# Nanobody substitutions against a bacterial LysR family transcriptional regulator

Target, a bacterial LysR family transcriptional regulator (possibly a single domain): MVERTPRLRIIAATIGPGKANLLEHIAEERSISEAARQMKMSYKRAWQLIEALNTTFRRPLVESVAGGTQGGGSRLTPTGKRVLALYRELCAQSEAAGERELRALHRLLKTKPKPSAAKARR

Starting nanobody, numbered sequentially along the chain: QVQLVESGGGLVQPGGSLRLSCAASGSISFLRSMGWYRQAPGKQRELVAHISSVDRINYADSVKGRFTISRDNAKNTVYLQMNSLKPEDTAVYYCNEQRYSGRGGYYSGGRTYSSWGQGTQVTVSS

Predicted complex (target, then binder):
């Protein structure tokens, strides 16, 4: 489930990979239910994370779109788009700046065991 | 992943100008960084100009004051205006798109995804 190659996990302004990934799924799916499904979390947990996000910054990050026959939807506000873009840029710049150190760390990792007859579980 | 097509290269005399265009097959306005790189024969590909997803712009020292990167989000196109061209600017110029994205589960870190155009030749010669 978790990626096999370690990557930077940065927390900035209470935003980490989980909240950022949720925002990105909402931007693409326009639905909290679908974003939750894609992240393999319950709707209730996704909603709680969104409530936290919407109270962290000066303006909400996610807003509801009034429903028609489809029961409504969700989208990122302009602030939500800005926060997500800033967070992703911070991550990209940090990963680029630390590329040598990250490669060195990867070389020091123990070689992962070969998948056994138990089919690599995972 | 977007597809990128460069155009606008050619032969120009020293001191001349060219404008390169990079047409993208999809939106470049959200979460996407755009850049121009160049590669001269026998040299490594190098950054020329970059505009991030949050509109930070960076130039290689060798082109500052002469080149300008810009983008037109309505046309999904990135430009490189090249003025005061010198023979050392001769190279193949490549458009690049990058997106730092995470679409996995709650704890999945992000990664950089990258797309390149085919390149366009710029030759500055008398």
């Amino acid at each position: 489930m978790v990626e096999r190659t370690p990557r930077l996990r940065i927390i900035a302004a209470t935003i980490g990979p989980g909240k950022a990934n949720l925002l990105e799924h909402i931007a693409e799916e326009r639905s909290i239910s679908e974003a939750a499904r894609q992240m393999k979390m319950s709707y209730k947990r996704a909603w709680q994370l969104i409530e936290a996000l919407n109270t962290t910054f000066r303006r909400p990050l996610v807003e509801s779109v009034a429903g028609g026959t489809q029961g409504g939807g969700s989208r990122l506000t302009p602030t939500g788009k800005r926060v997500l873009a800033l967070y992703r840029e911070l991550c990209a710049q940090s990963e680029a700046a630390g590329e040598r150190e990250l490669r060195a760390l990867h070389r020091l990792l123990k070689t992962k065991p070969k998948p056994s007859a138990a089919k690599a579980r995972r | 992943q977007v597809q990128l097509v460069e155009s606008g290269g050619g032969l120009v005399q020293p001191g001349g100008s060219l404008r390169l265009s990079c047409a993208a097959s999809g939106s470049i306005s959200f979460l996407r960084s755009m850049g121009w790189y160049r590669q001269a024969p026998g040299k490594q590909r190098e950054l020329v100009a970059h505009i991030s997803s949050v509109d930070r712009i960076n130039y290689a020292d060798s082109v500052k004051g002469r080149f300008t990167i810009s983008r037109d989000n309505a046309k999904n196109t990135v430009y490189l205006q090249m003025n005061s061209l010198k023979p050392e600017d001769t190279a193949v110029y490549y458009c690049n798109e990058q997106r730092y994205s995470g679409r996995g589960g709650y704890y999945s870190g992000g990664r950089t995804y990258s797309s390149w155009g085919q390149g366009t030749q710029v030759t500055v010669s008398s």

All structures and outcomes here were computed, so each verdict is a prediction with no assay behind it.

## S to T at position 52, S to I at position 53, T to Y at position 112

This mutant ranked higher than the starting nanobody. The original residues had only grazed the target. In CDR2, T52 now packed against target E89, while I53 lay against A85, R88 and E89 and made a backbone hydrogen bond to E89. In CDR3, Y112 paired its backbone with target R4 and packed against R4, P6 and E95.

Elsewhere, binder R111 gained a salt bridge to target E3, and binder R99 lost one to E24. The larger side chains probably filled unused space, although no single substitution could be credited. All three were carried forward as the parent sequence.

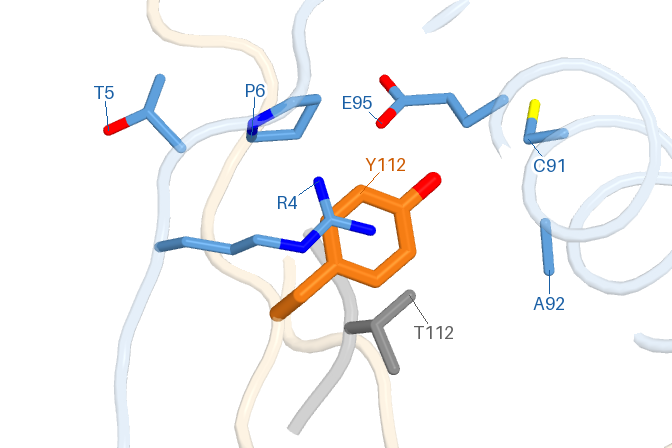
T to Y at position 112, with the old side chain in gray, the new one in orange, and target residues including R4, P6 and E95 in blue. Here and below, any dashes link polar atoms that lie close in one sampled model; the text goes by what most predictions agree on, which may be fewer bonds.

## G to S at position 102

The predicted effect was positive. Glycine had used its backbone to hydrogen bond with target E24 and H25. Serine kept the E24 bond, reached H25 through its side chain and packed against N21. A small hydroxyl group seemed well suited to this polar stretch of helix, and S102 joined the parent sequence.

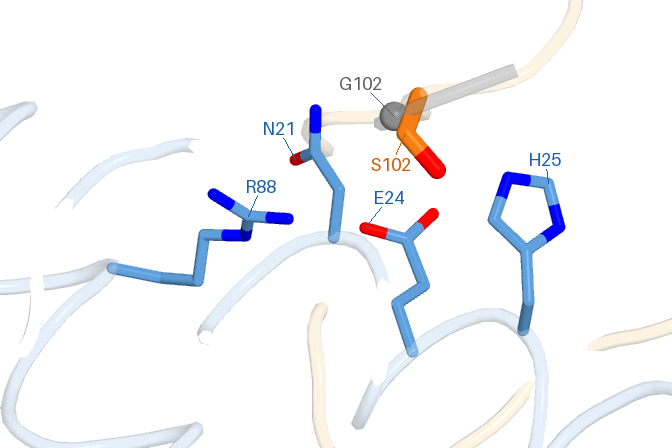
G to S at position 102, with target N21, E24 and H25.

## I to V at position 53, S to F at position 108, Y to N at position 112

The calculation strongly disfavored this combination. Valine, one carbon shorter than isoleucine, still reached target A85 but lost R88 and E89. N112 gave up the backbone pairing with target R4 and all of the tyrosine's packing, merely brushing E3 and R7. F108 hardly met the target, much like the serine before it. The losses at 53 and 112 were the likely causes, and the parent sequence was kept.

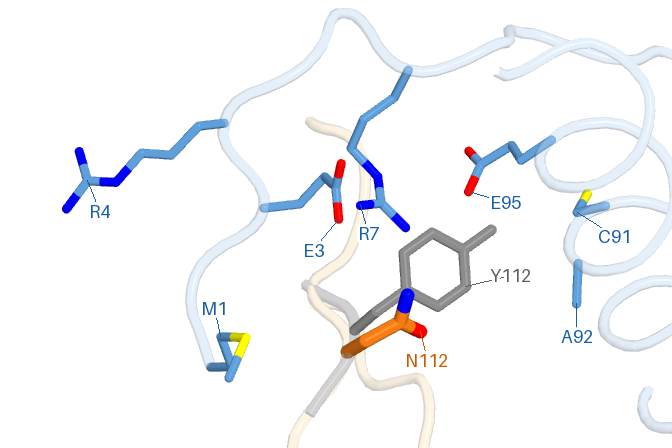
Y to N at position 112, with target residues including E3, R4, R7 and E95.

## F to M at position 30, T to I at position 52, S to A at position 102

This mutant ranked far lower, and the model could not place it reliably on the target. In the parent sequence, F30 in CDR1 had rested against target A27, K81 and L84, T52 against E89, and S102 beside H25. The substitutions removed an aromatic ring and two hydroxyl groups at once. With no dependable new contacts to inspect, the blame could not be divided.

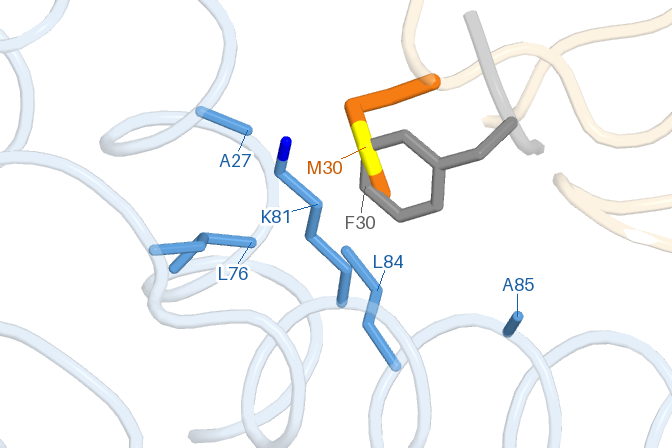
F to M at position 30, with target residues including A27, K81 and L84.

## V to H at position 54, R to N at position 103, Y to A at position 112

The predicted effect was strongly negative, with no trustworthy binding arrangement. V54 had packed against target A85, L86 and E89, where histidine would be bulkier and more polar. R103 had formed salt bridges with target E28 and E29, which neutral asparagine could not do. Alanine lacked the ring that Y112 had laid against target R4, P6, A92 and E95. Any of these changes might have contributed.

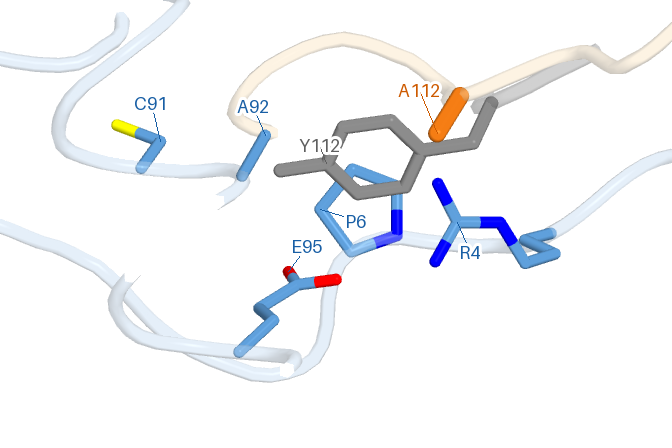
Y to A at position 112, with target residues including R4, P6, A92 and E95.

## Y to A at position 107

The ranking was essentially unchanged. Y107 had only skimmed target N21, and alanine made similarly faint contact with M39. This CDR3 ring apparently contributed little to the interface, but removing it offered no advantage either, so the parent sequence stayed.

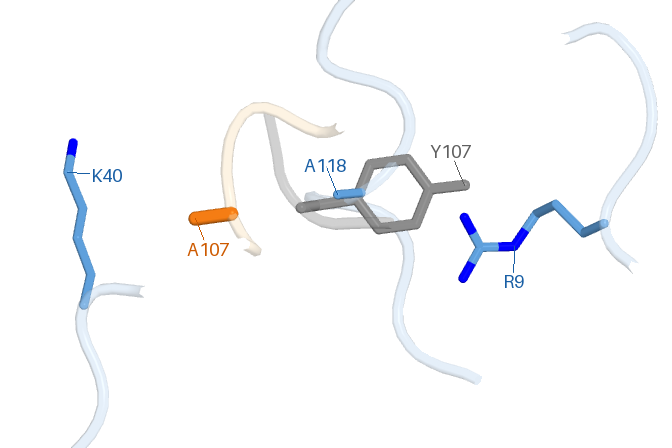
Y to A at position 107, with target R9, K40 and A118.

## S to H at position 108

The calculation was indifferent to this substitution. Serine had sat loosely near target P17 and N21, whereas histidine packed against R9 and P17. The added contact brought no predicted benefit, perhaps because this part of the loop was peripheral, and histidine was not adopted.

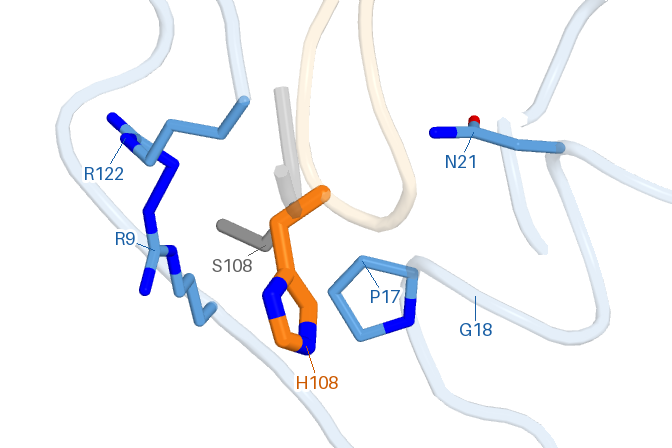
S to H at position 108, with target residues including R9, P17 and N21.

## Q to E at position 98

This mutant ranked about level with the parent sequence. Neither glutamine nor glutamate made lasting contact with the target, so the new charge had no direct partner there. Binder F30 lost its contact with target A27, and binder Y112 lost A92, without evident cost. Q98 was retained.

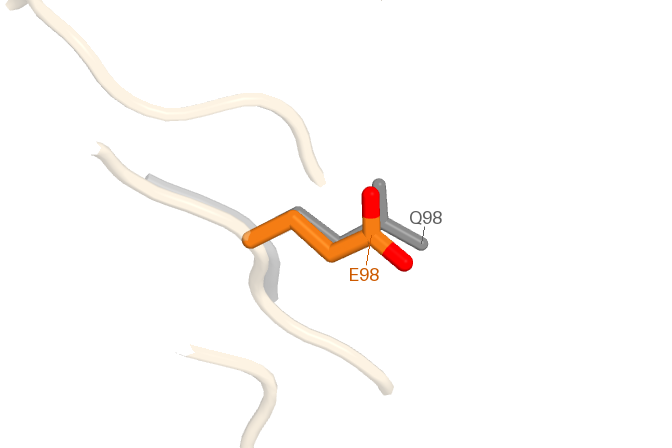
Q to E at position 98, with no target residue near enough to be drawn.

## S to R at position 33

Arginine here was disfavored by the calculation. S33 in CDR1 had made no consistent contact, while R33 formed a salt bridge with target E89. Binder S102 also gained a backbone hydrogen bond to target H25. These gains did not explain the drop. Confining a long charged side chain may have cost more than the salt bridge returned.

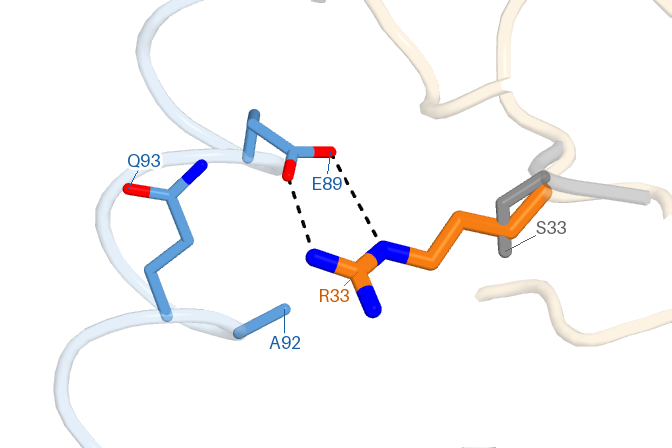
S to R at position 33, with target E89, A92 and Q93.

## I to S at position 53, G to L at position 110, Y to T at position 112

The predicted effect was negative, and the nanobody shifted on the target. S53 only grazed target A85, T112 had no lasting contact, and L110 made just light touches around P6 and R88. Binder Y100 also lost its packing against target P6 and R88, though it picked up A92. Returning 53 and 112 to their starting residues probably removed important support, but the leucine's own effect could not be separated.

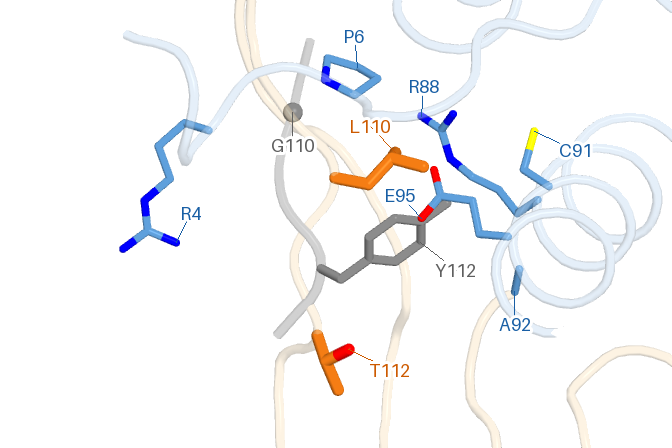
Y to T at position 112 and G to L at position 110, with target residues including R4, P6, R88 and E95.

## S to D at position 102

Aspartate ranked lower than serine. It hydrogen bonded to target N21 and made backbone bonds to E24 and H25, but the side-chain bond to H25 was gone. Since plenty of polar contact remained, one plausible explanation was the negative charge placed close to target E24. The site seemed to prefer a small, neutral hydrogen-bonding group.

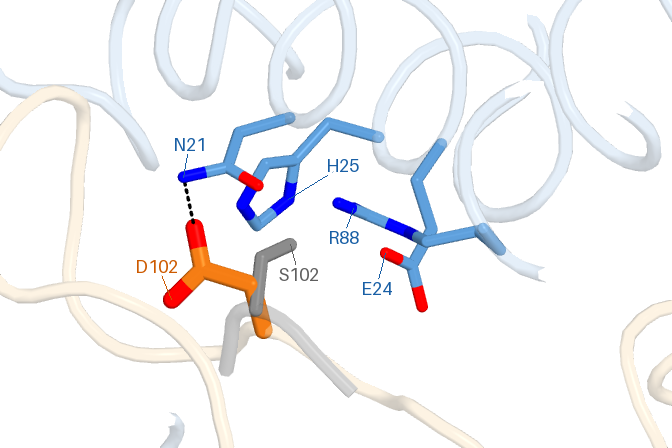
S to D at position 102, with target N21, E24 and H25.

## V to D at position 54

The calculation disfavored this mutant. Valine had sat against target A85, L86 and E89. Aspartate lay instead against K81, R82 and A85, forming a salt bridge with R82 while remaining near the like-charged E89. Neighboring binder I53 lost its hold on target R88 and E89, and binder R56 came close to the positive R82. The new salt bridge apparently could not offset the disturbed packing and charge repulsion.

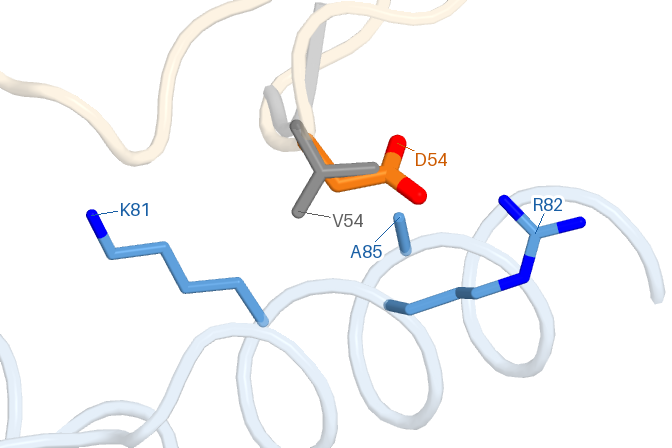
V to D at position 54, with the old binder overlaid on the new pose and target K81, R82 and A85 shown.

## Y to M at position 112

With methionine, the design ranked lower. The backbone pairing with target R4 survived, as did packing against P6, but packing against R4, A92 and E95 disappeared. Binder S102 also switched its side-chain hydrogen bond from target H25 to N21.

This mutant isolated position 112 and suggested that the broad tyrosine ring mattered, spanning the target's N-terminal segment and a helix. That reading fitted the poorer mutants containing N, A or T here.

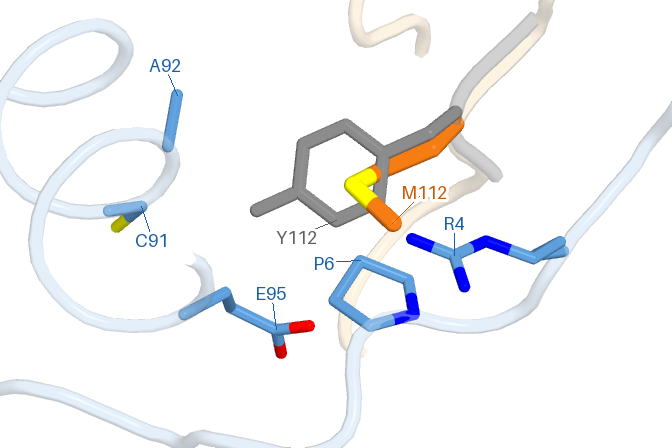
Y to M at position 112, with target residues including R4, P6, A92 and E95.

## G to D at position 109, R to K at position 111, Y to F at position 113

Together these had no clear predicted effect. D109 kept the backbone hydrogen bond to target N21. K111 preserved the salt bridge with target E3 and added a hydrogen bond to T5, while F113 packed against M1 and E3 as tyrosine had. Each replacement largely did its predecessor's job, which probably explained the tie. None was carried forward.

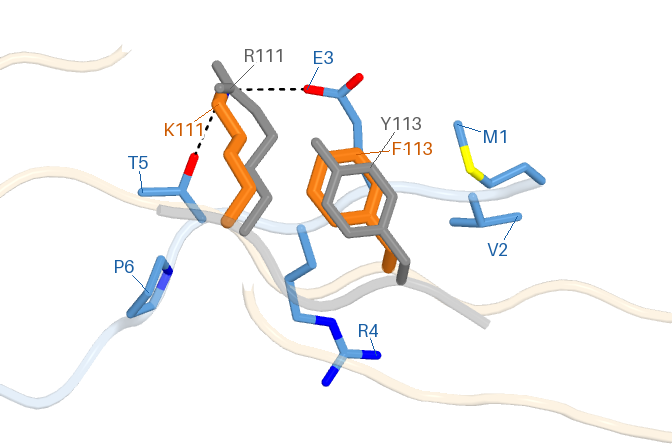
R to K at position 111 and Y to F at position 113, with target residues including M1, E3 and T5.

## Y to Q at position 113

Glutamine was neither favored nor disfavored. It kept the packing against target M1 and E3 and added a hydrogen bond to E3, while binder R111 lost its salt bridge to that residue. One polar interaction may simply have replaced another. An aromatic ring seemed unnecessary here, but the parent sequence stood.

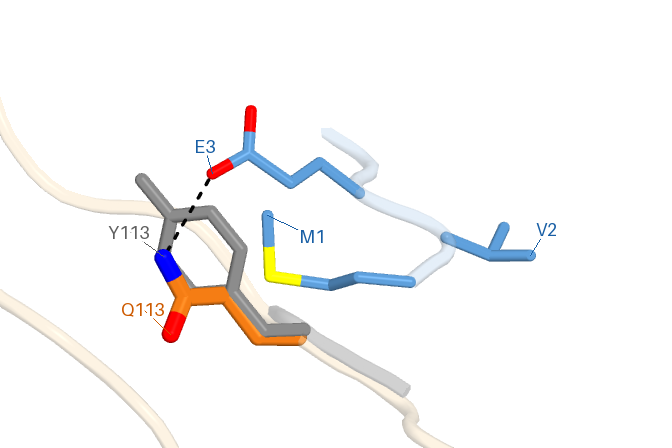
Y to Q at position 113, with target M1, V2 and E3.

## F to L at position 30, T to I at position 52, S to G at position 114

This mutant ranked far below the parent sequence and yielded no reliable complex. Leucine removed the ring that had met target A27, K81 and L84, and isoleucine removed the hydroxyl of T52, beside target E89. S114 had paired its backbone with target V2, a pairing that flexible glycine might have loosened. Both mutants that replaced F30 also carried I52, so their effects could not be disentangled.

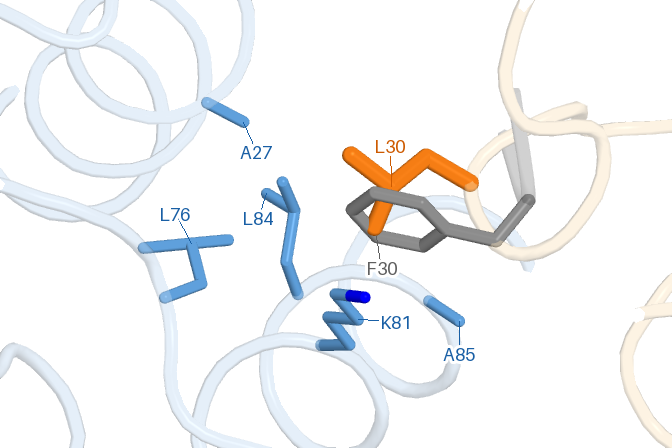
F to L at position 30, with target residues including A27, K81 and L84.

## S to F at position 108

The predicted effect was negligible. Where serine had hardly made contact, phenylalanine packed against target R9, P17 and R121, and binder Y107 gained contacts with target N21 and M41. As with histidine, the extra contacts did not raise the rank, so serine stayed. This also suggested that the large drop in the earlier mutant containing F108 came from positions 53 and 112.

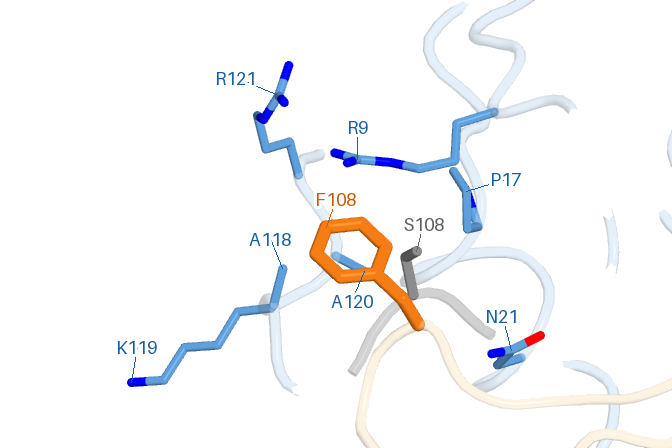
S to F at position 108, with target residues including R9, P17 and R121.

## What this target wanted from a binder

The best design carried S to T at position 52, S to I at position 53, G to S at position 102 and T to Y at position 112. It ranked higher than the start, with moderate confidence in its predicted interface.

Final sequence: QVQLVESGGGLVQPGGSLRLSCAASGSISFLRSMGWYRQAPGKQRELVAHITIVDRINYADSVKGRFTISRDNAKNTVYLQMNSLKPEDTAVYYCNEQRYSSRGGYYSGGRYYSSWGQGTQVTVSS

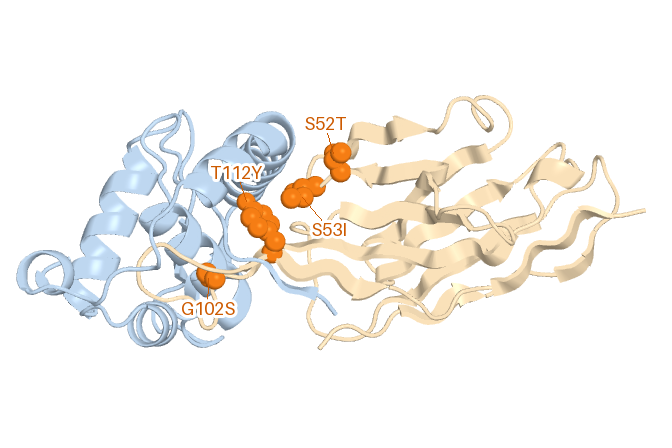
The whole final complex, with the target in pale blue, the binder in pale orange and side chains that differ from the start as orange spheres.

The predictions favored compact, uncharged side chains at binder T52, I53 and V54, against the target helix around A85 to E89. In CDR3, they favored a small neutral hydroxyl at 102, beside target E24 and H25, and a broad tyrosine ring at 112, reaching R4, P6, A92 and E95. Positions 54, 102 and 112 had the clearest evidence, since each was changed alone.

The modelled interface also used binder F30 against target L84, R103 against the acidic E28 and E29, and the backbones of 112 and 114 along the target's N-terminal strand. Keeping these looked prudent, although F30, R103 and S114 were only changed in combinations. Binder positions 98, 107, 108, 109, 111 and 113 tolerated the substitutions tried.

The calculations argued against losing the ring at 112, probably against shortening 53, and against aspartate at 54 or 102 and arginine at 33. Even when those charged residues formed a new salt bridge or hydrogen bond, the predictions favored the neutral residues they replaced.